# Mutating a nanobody against a clostridial YlbF family regulator

The target is a YlbF family regulator from Clostridia.

Target sequence: MNYDALRALEQSLRDSREVLEYKRLKELVEENETTRALIKEHKRLQMLVQMSSMAGQRVPEEEMQRFQQISSLLYAGTDTSRYLVAEMRLQQVMADIYNAINQASGLSLELPGLS

Starting nanobody, numbered sequentially rather than by an antibody scheme: QVQLQESGGGLVQAGGSLRLSCAASGNTFFINNNGWYRQAPGKEREFVAGIYLVLTSYADSVKGRFTISRDNAKNTVYLQMNSLKPEDTAVYYCAAKDMATLKTYWGQGTQVTVSS

Predicted complex (target, then binder):
């Protein structure tokens, strides 16, 4: 295994616009305690919606309405909307890296529980 | 708005393979939760496979035979269908969820017919 290539990837990621912007925006938006709490709840609800969709299940209407309300608040703010966009962009970059490694190795990961 | 276009459906003999594609266009930045559903005549639409970032999920009836994947550069989601059975005959729909608005987009569907 050539670890020079791994170190090059790590450095590229550390210096990337995606990581630098995400870290900057995270620090900025988390200065406010109320905003930090809203982001935390937004992430919980986002994961609930994502996992339910992947299982072909419906999200309870109460949870969906709450997610929609918090999303509207966060996307209305300049810094909070930029933070959410930066986070999603970084998640996409990480998914690209992981998928490339899996294709090269032939490994794949699935959700736990084979049914 | 987001538009989804399926392709790759058709007629295939049992045991054969098909690869479905779902190309997304429009405001696709928030489209990172994708799925395939199918509907046979007289039956309700059922979940087949889903993908979110690196995570995948499958219905029990297709596990081990079908593989979902995504090419982010092409904004395209794939369903590789191997070891096809007559029971897999259905119209296959791709779906995408916009995680900013929670709106779900659907393609028009592509017919898959597996002959015995």
């Amino acid at each position: 295994m050539n670890y020079d290539a791994l170190r090059a990837l790590e450095q590229s990621l550390r210096d990337s616009r995606e990581v630098l912007e995400y870290k900057r925006l995270k620090e900025l938006v988390e200065e406010n305690e109320t905003t930090r709490a809203l982001i935390k709840e937004h992430k919980r609800l986002q994961m609930l919606v994502q996992m339910s969709s992947m299982a072909g299940q419906r999200v309870p209407e109460e949870e969906m309405q709450r997610f929609q309300q918090i999303s509207s608040l966060l996307y209305a703010g300049t810094d909070t909307s930029r933070y959410l966009v930066a986070e999603m962009r970084l998640q996409q970059v990480m998914a690209d890296i992981y998928n490339a490694i899996n294709q090269a190795s032939g490994l794949s990961l699935e959700l736990p529980g084979l049914s | 708005q987001v538009q989804l276009q399926e392709s790759g459906g058709g007629l295939v003999q049992a045991g054969g393979s098909l690869r479905l594609s779902c190309a997304a266009s429009g405001n696709t930045f928030f489209i990172n939760n994708n799925g395939w559903y199918r509907q046979a005549p007289g039956k309700e639409r059922e979940f087949v496979a889903g993908i979110y970032l690196v995570l995948t999920s499958y219905a029990d009836s297709v596990k081990g035979r079908f593989t979902i994947s995504r090419d982010n550069a092409k904004n395209t989601v794939y369903l590789q269908m191997n070891s096809l059975k007559p029971e897999d005959t259905a119209v296959y729909y791709c779906a995408a969820k916009d995680m900013a608005t929670l709106k779900t987009y659907w393609g028009q569907g592509t017919q898959v017919t597996v002959s015995s």

Every structure and every effect on binding described here is computed, not measured.

## 1. F29D, Y52S and A100V

All told, the F29D/Y52S/A100V variant is predicted to bind about as well as the starting nanobody. In CDR1, F29 lies against target V85, M88 and R89 and forms a backbone hydrogen bond with Q92, whereas aspartate only grazes R89. Binder S52 loses tyrosine's contact with target Q50, while V100 adds one with target M88. That gain may offset the losses, but the mutations can't be judged separately, and none is kept.

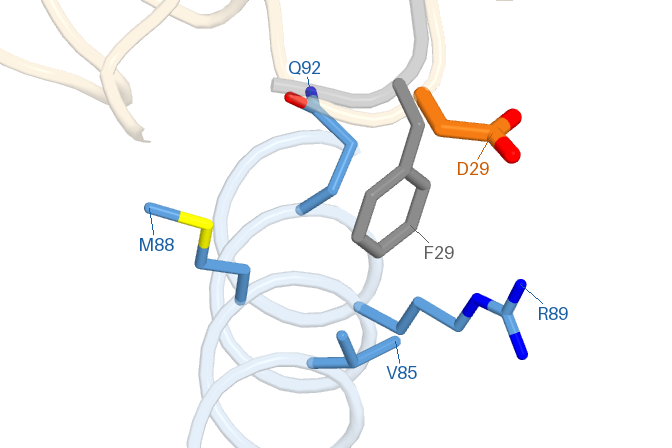
F29D beside target V85, M88, R89 and Q92, with the old side chain in gray, the new one in orange and target residues in blue. The close-ups each come from a single predicted structure, whose polar contacts are dashed; the discussion ignores those that don't recur across predictions.

## 2. L55K

In models of the complex, the L55K variant binds about as favorably as the starting design. Lysine at this CDR2 position loses target L111 but still meets M54, probably through the hydrocarbon part of its side chain. CDR3 picks up contacts elsewhere, which may compensate. Leucine stays.

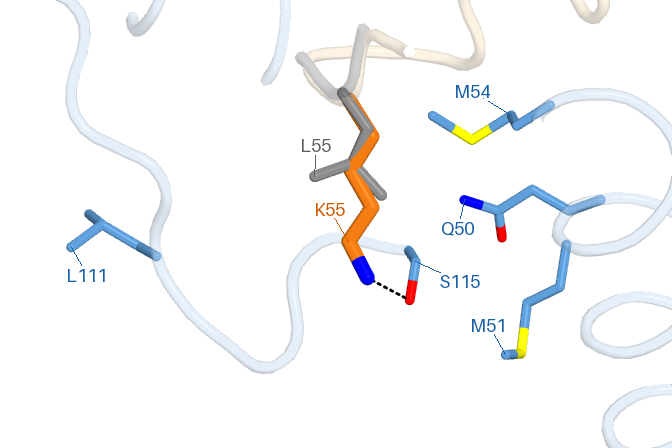
L55K with target Q50, M54 and L111.

## 3. F29N, Y52R and V54N

Judged against the starting design, F29N, Y52R and V54N together confer greatly diminished predicted binding. The original side chains cover largely nonpolar surface, including target V85, M88, M54 and Y98, and all the replacements are polar or charged. Lost hydrophobic contact is a plausible cause, but the variant can't be placed reliably on the target.

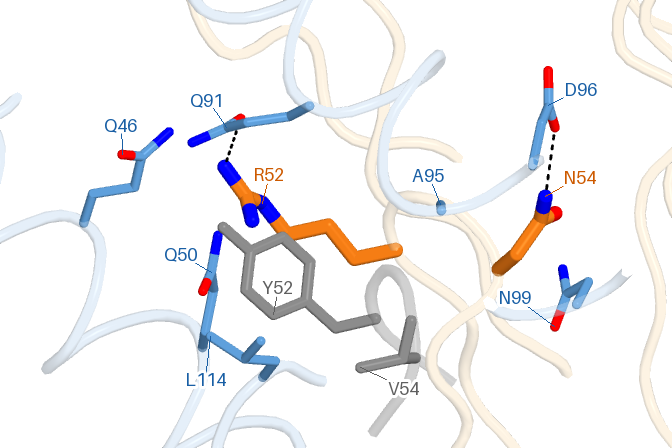
Y52R and V54N with target Q46, Q50, A95 and N99.

## 4. F30V, N33A and T56V

The F30V/N33A/T56V mutant looks like a step backward in the predictions. In the starting nanobody, F30 touches target Y75 and V85, N33 hydrogen-bonds to target Q50, and T56 pairs its backbone with that of target L111. Shrinking the CDR1 side chains may leave gaps, though the modelled complex is too uncertain to tell.

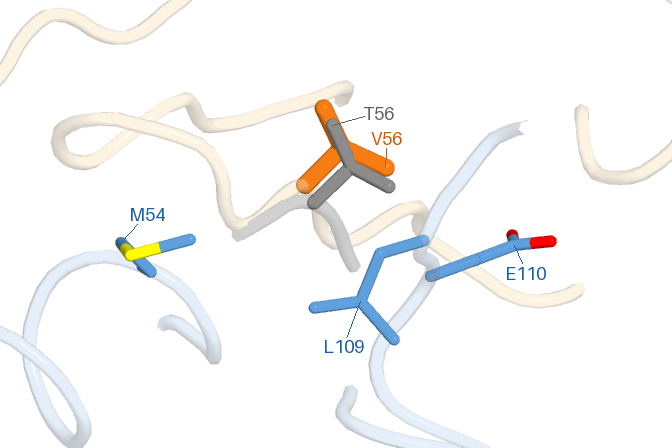
T56V with target M54, L109 and E110.

## 5. N33L

Here is the binder carrying N33L, which is predicted to outperform the starting design. This CDR1 position gives up its hydrogen bonds to target Q50 and settles against S53 and M54 on the same helix. Backbone hydrogen bonds also appear from binder A100 and T101 to target S71 and Q68, respectively.

Burying leucine beside a methionine seems to be worth more than asparagine's hydrogen bonds, which must compete with water. N33L is carried forward.

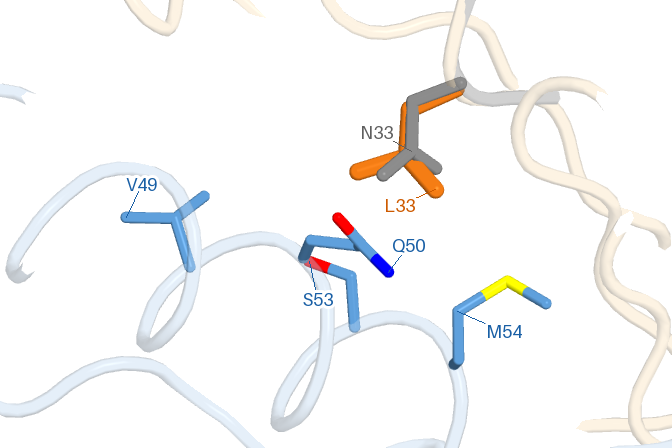
N33L with target V49, Q50, S53 and M54.

## 6. Y58A, K97F and L102P

The complex bearing Y58A, K97F and L102P is predicted to be tighter than with the best design so far. In CDR3, K97 meets only target V49, but phenylalanine spans V49, M64 and F67, a greasy patch well suited to an aromatic ring. Binder P102 rests on target F67 and Q68, while Y58A in CDR2 gives up most of its contact with target E110. The credit is shared, and all three are kept.

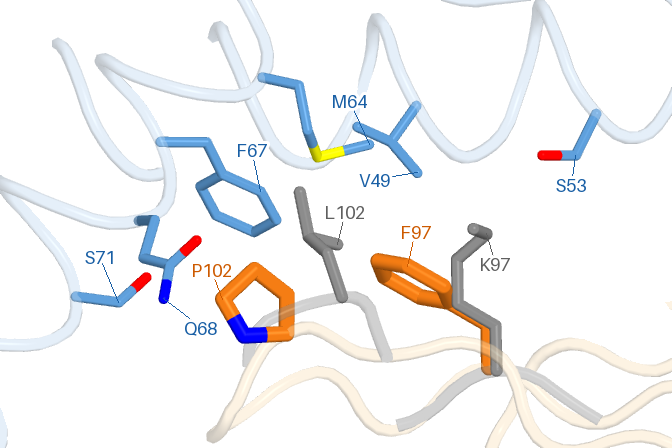
L102P and K97F with target V49, M64, F67 and Q68.

## 7. L33A and T56S

Overall, the L33A/T56S variant is expected to bind much more weakly than the best design so far. Alanine no longer reaches target S53 and M54. Serine loses the hydrogen bonds that tie binder T56 to the backbone of target L109 and L111, in a loop. Either loss could matter, and both mutations are dropped.

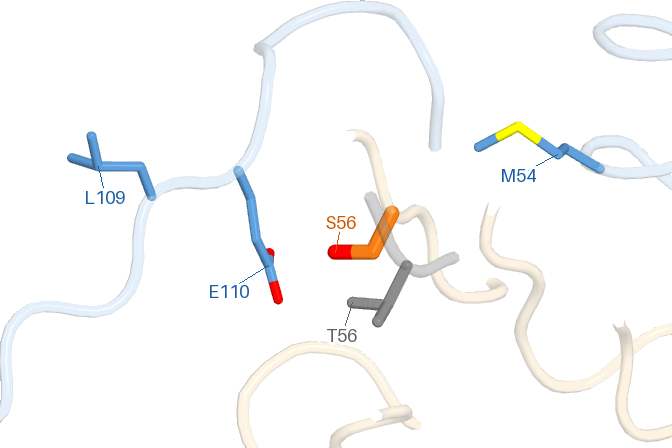
T56S with target M54, L109 and E110.

## 8. P102L

In the modelled complex, the P102L variant binds less favorably than the best design so far. This reversion isolates one mutation from design 6 and shows that proline contributes. Contacts don't explain why, since leucine retains target F67 and Q68 and even adds M64. Proline may help by holding CDR3 in a suitable shape, and it stays.

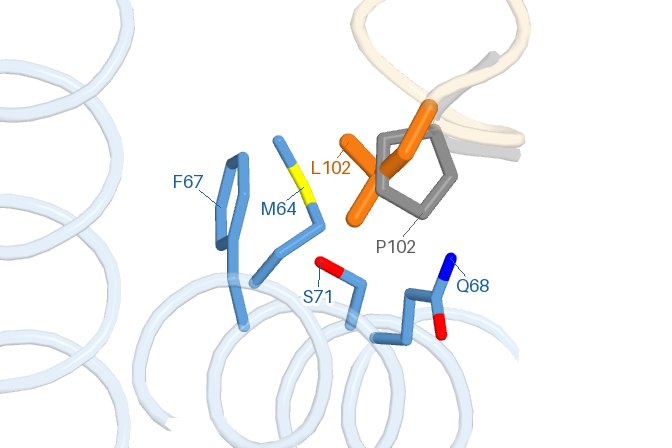
P102L with target M64, F67, Q68 and S71.

## 9. Y52Q, F97R and T101R

Compared with the best design so far, Y52Q, F97R and T101R sharply reduce predicted binding. They remove the tyrosine that hydrogen-bonds to target Q50 and the phenylalanine covering target V49, M64 and F67, while adding positive charge to CDR3. No dependable binding arrangement emerges, so a mismatch between arginine and that nonpolar patch is only an inference.

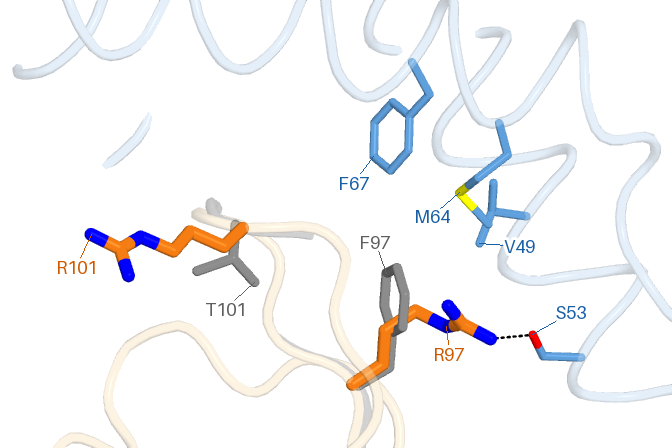
F97R and T101R with target V49, S53, M64 and F67.

## 10. L33R and L53M

Honestly, the L33R/L53M mutant looks like a large step backward in predicted binding. Binder R33 gains a hydrogen bond to target S53 but loses M54. In CDR2, methionine touches target Q91 instead of A95, and binder F97 also loses target M64. As with asparagine, a hydrogen bond from position 33 may be a poor substitute for leucine's fit, although L53M could share the blame.

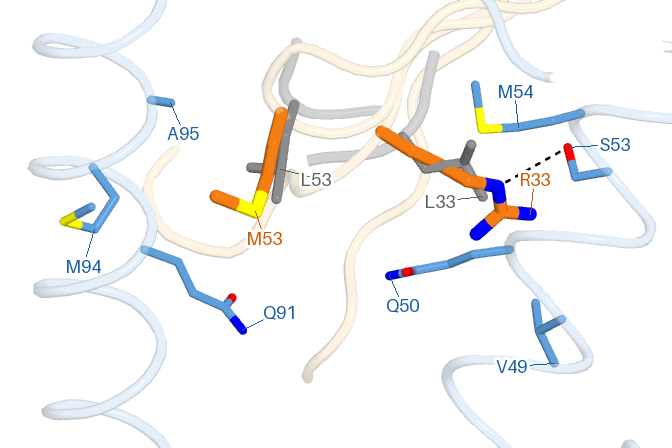
L33R and L53M with target S53, M54, Q91 and A95.

## 11. L53Y and L55F

The binder carrying L53Y and L55F outperforms the best design so far in computed binding. Tyrosine keeps the contact with target A95, extends along the helix to Q91 and Q92, and hydrogen-bonds to Q91. Phenylalanine covers both target L109 and L111, where leucine reaches only L109.

Each ring seems to suit its surroundings, with the hydroxyl among glutamines and the plain hydrocarbon among leucines. Both are kept, despite lost hydrogen bonds to target L109 and D96.

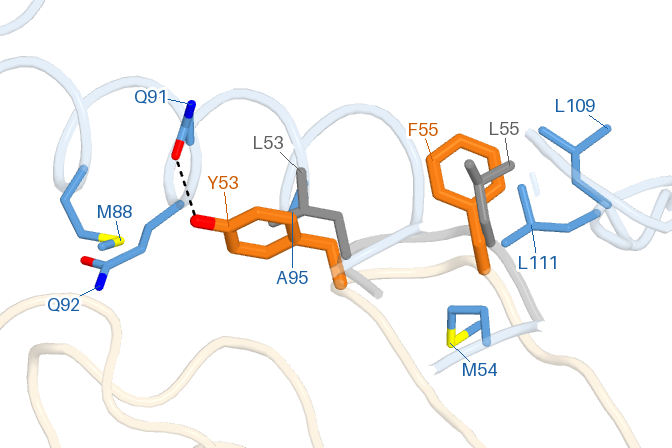
L53Y and L55F with target Q91, Q92, A95, L109 and L111.

## 12. L33R, V54I and F97L

With L33R, V54I and F97L, the complex is predicted to be far looser than with the best design so far. Binder L33 and F97 both meet target V49, so these mutations disturb neighboring parts of one surface, while V54 sits against target A95, Y98 and N99. The new contacts can't be modelled with confidence. L33R is a suspect again, but it hasn't been tested alone.

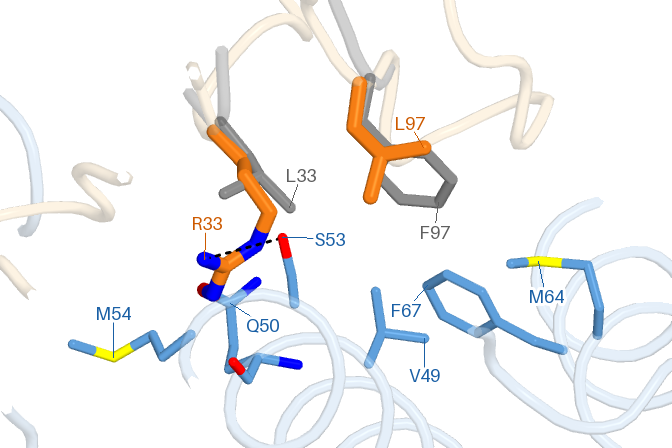
L33R and F97L with target V49, M54, M64 and F67.

## 13. S57A

All told, the S57A variant is predicted to bind more weakly than the best design so far. Both side chains touch target M54 from CDR2, but only serine has a hydroxyl to hydrogen-bond with that residue's backbone. No other contact changes, making this bond the likely explanation. Serine stays.

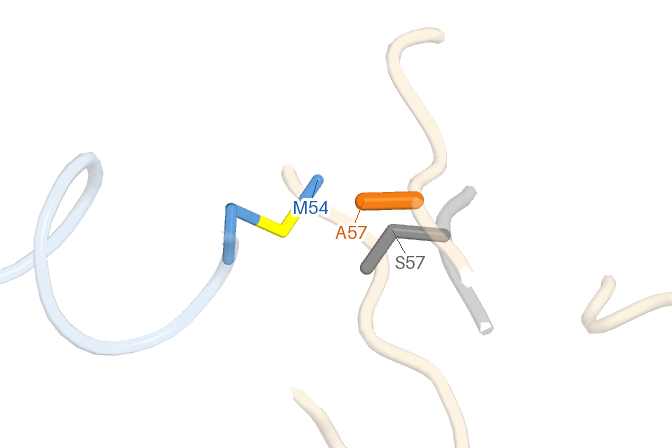
S57A beside target M54.

## 14. F29K, F97W and P102V

In the calculations, the F29K/F97W/P102V variant binds far less favorably than the best design so far. Lysine merely brushes target M88, giving up phenylalanine's broad contact with that helix. Tryptophan meets target S53 instead of V49, M64 and F67, suggesting that a larger ring need not fit the same patch. Valine retains target F67 and Q68 but lacks proline's backbone constraint.

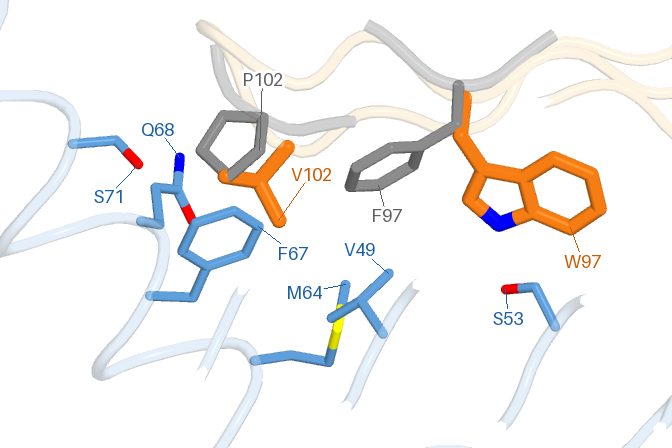
P102V and F97W with target V49, S53, M64 and F67.

## 15. I51V

Judged against the best design so far, I51V confers essentially no change in predicted binding. This CDR2 residue only skims target M54 in either form, so removing a methyl group probably matters little. A new hydrogen bond from binder K63 to the backbone of target S115 brings no clear benefit, and isoleucine is retained.

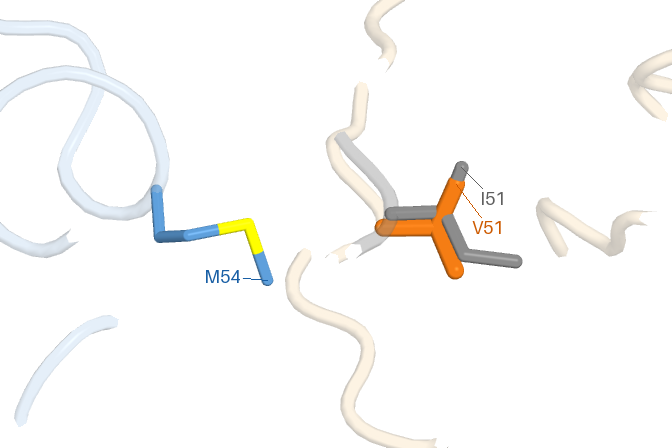
I51V beside target M54.

## 16. N32L, G50T and F97S

The N32L/G50T/F97S mutant looks like a major setback in predicted binding, and its position on the target is uncertain. Serine is too small and polar to cover target V49, M64 and F67 as phenylalanine does. Binder N32 lies against target M88 and G50 close to target M54, so changing those could also disturb the fit.

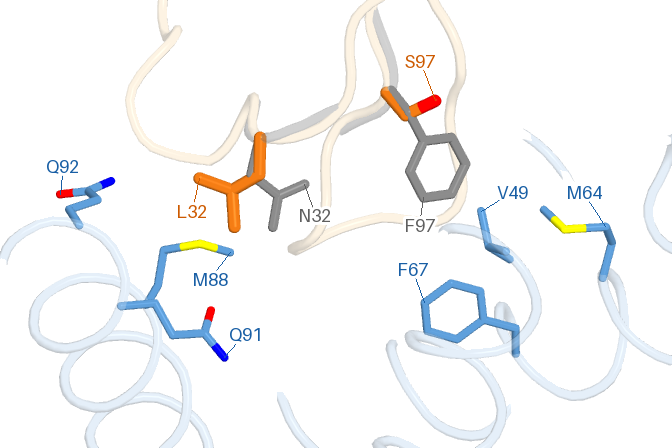
F97S and N32L laid onto the earlier design's pose, with target V49, M64, F67 and M88.

## 17. T104Y

Here is the binder carrying T104Y, which is expected to bind more strongly than the best design so far. Threonine at this CDR3 position makes no consistent contact, whereas the longer tyrosine hydrogen-bonds to target S53. Binder A100 regains its backbone hydrogen bond to target S71, P102 also meets S71, and M99 reaches target Q46. Tyrosine may therefore help seat the whole loop, and it is kept.

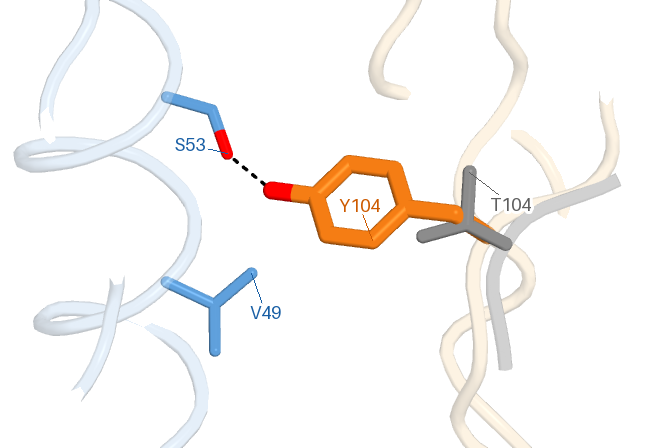
T104Y with target V49 and S53.

## 18. S57K and P102L

The complex bearing S57K and P102L is predicted to be much looser than with the best design so far. Lysine still touches target M54 but loses the hydrogen bond to its backbone. Leucine keeps proline's partners, yet binder A100 loses its hold on target S71 and Y75. This agrees with designs 8 and 13, where replacing either P102 or S57 alone is unfavorable.

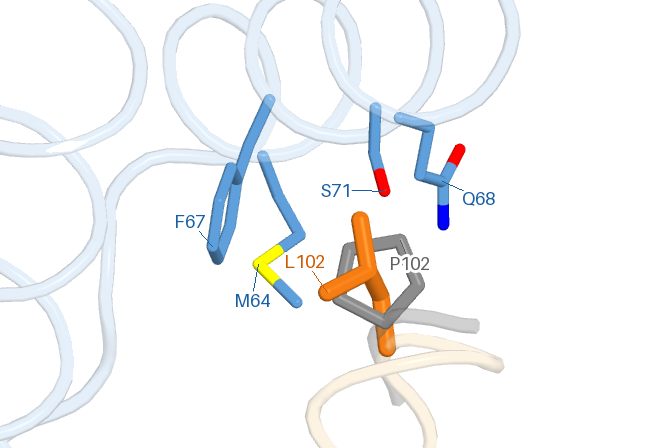
P102L among target M64, F67, Q68 and S71.

## What this target wants from a binder

Design 17 is the best overall, with far better predicted binding than the start and a confidently modelled interface. It carries N33L, L53Y, L55F, Y58A, K97F, L102P and T104Y.

Final sequence: QVQLQESGGGLVQAGGSLRLSCAASGNTFFINLNGWYRQAPGKEREFVAGIYYVFTSAADSVKGRFTISRDNAKNTVYLQMNSLKPEDTAVYYCAAFDMATPKYYWGQGTQVTVSS

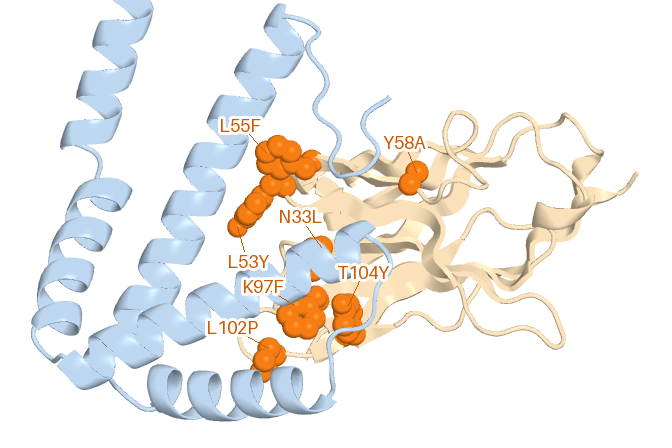
The final complex, with the target in pale blue, the binder in pale orange and side chains that differ from the start as orange spheres.

The predictions favor well-fitted hydrophobic side chains over target V49, M54, M64 and F67. Leucine at binder position 33 has direct support from a single mutation. Phenylalanine at 97 is supported only in combination, as are the CDR2 aromatics: Y53 beside target Q91, and F55 against target L109 and L111. The binder's original F29 and F30 cover another patch around target Y75, V85 and M88, while Y52 meets target Q50 and V54 meets target Y98. Their individual importance is unresolved, since F29 and Y52 are replaced in design 1 at little net cost.

The predictions also favor well-placed hydroxyls, with binder S57 reaching the backbone of target M54 and binder Y104 reaching target S53. Proline is preferred to leucine at 102, probably for loop shape, and the best design retains backbone hydrogen bonds from T56 and A100 to target L111 and S71.

They disfavor removing the hydroxyl at 57 or the proline at 102, and putting small, polar or charged residues at 33. Every combination that replaces F97 also fares much worse, even with leucine or tryptophan. An added contact is no guarantee of better predicted binding, especially when it costs a close hydrophobic fit.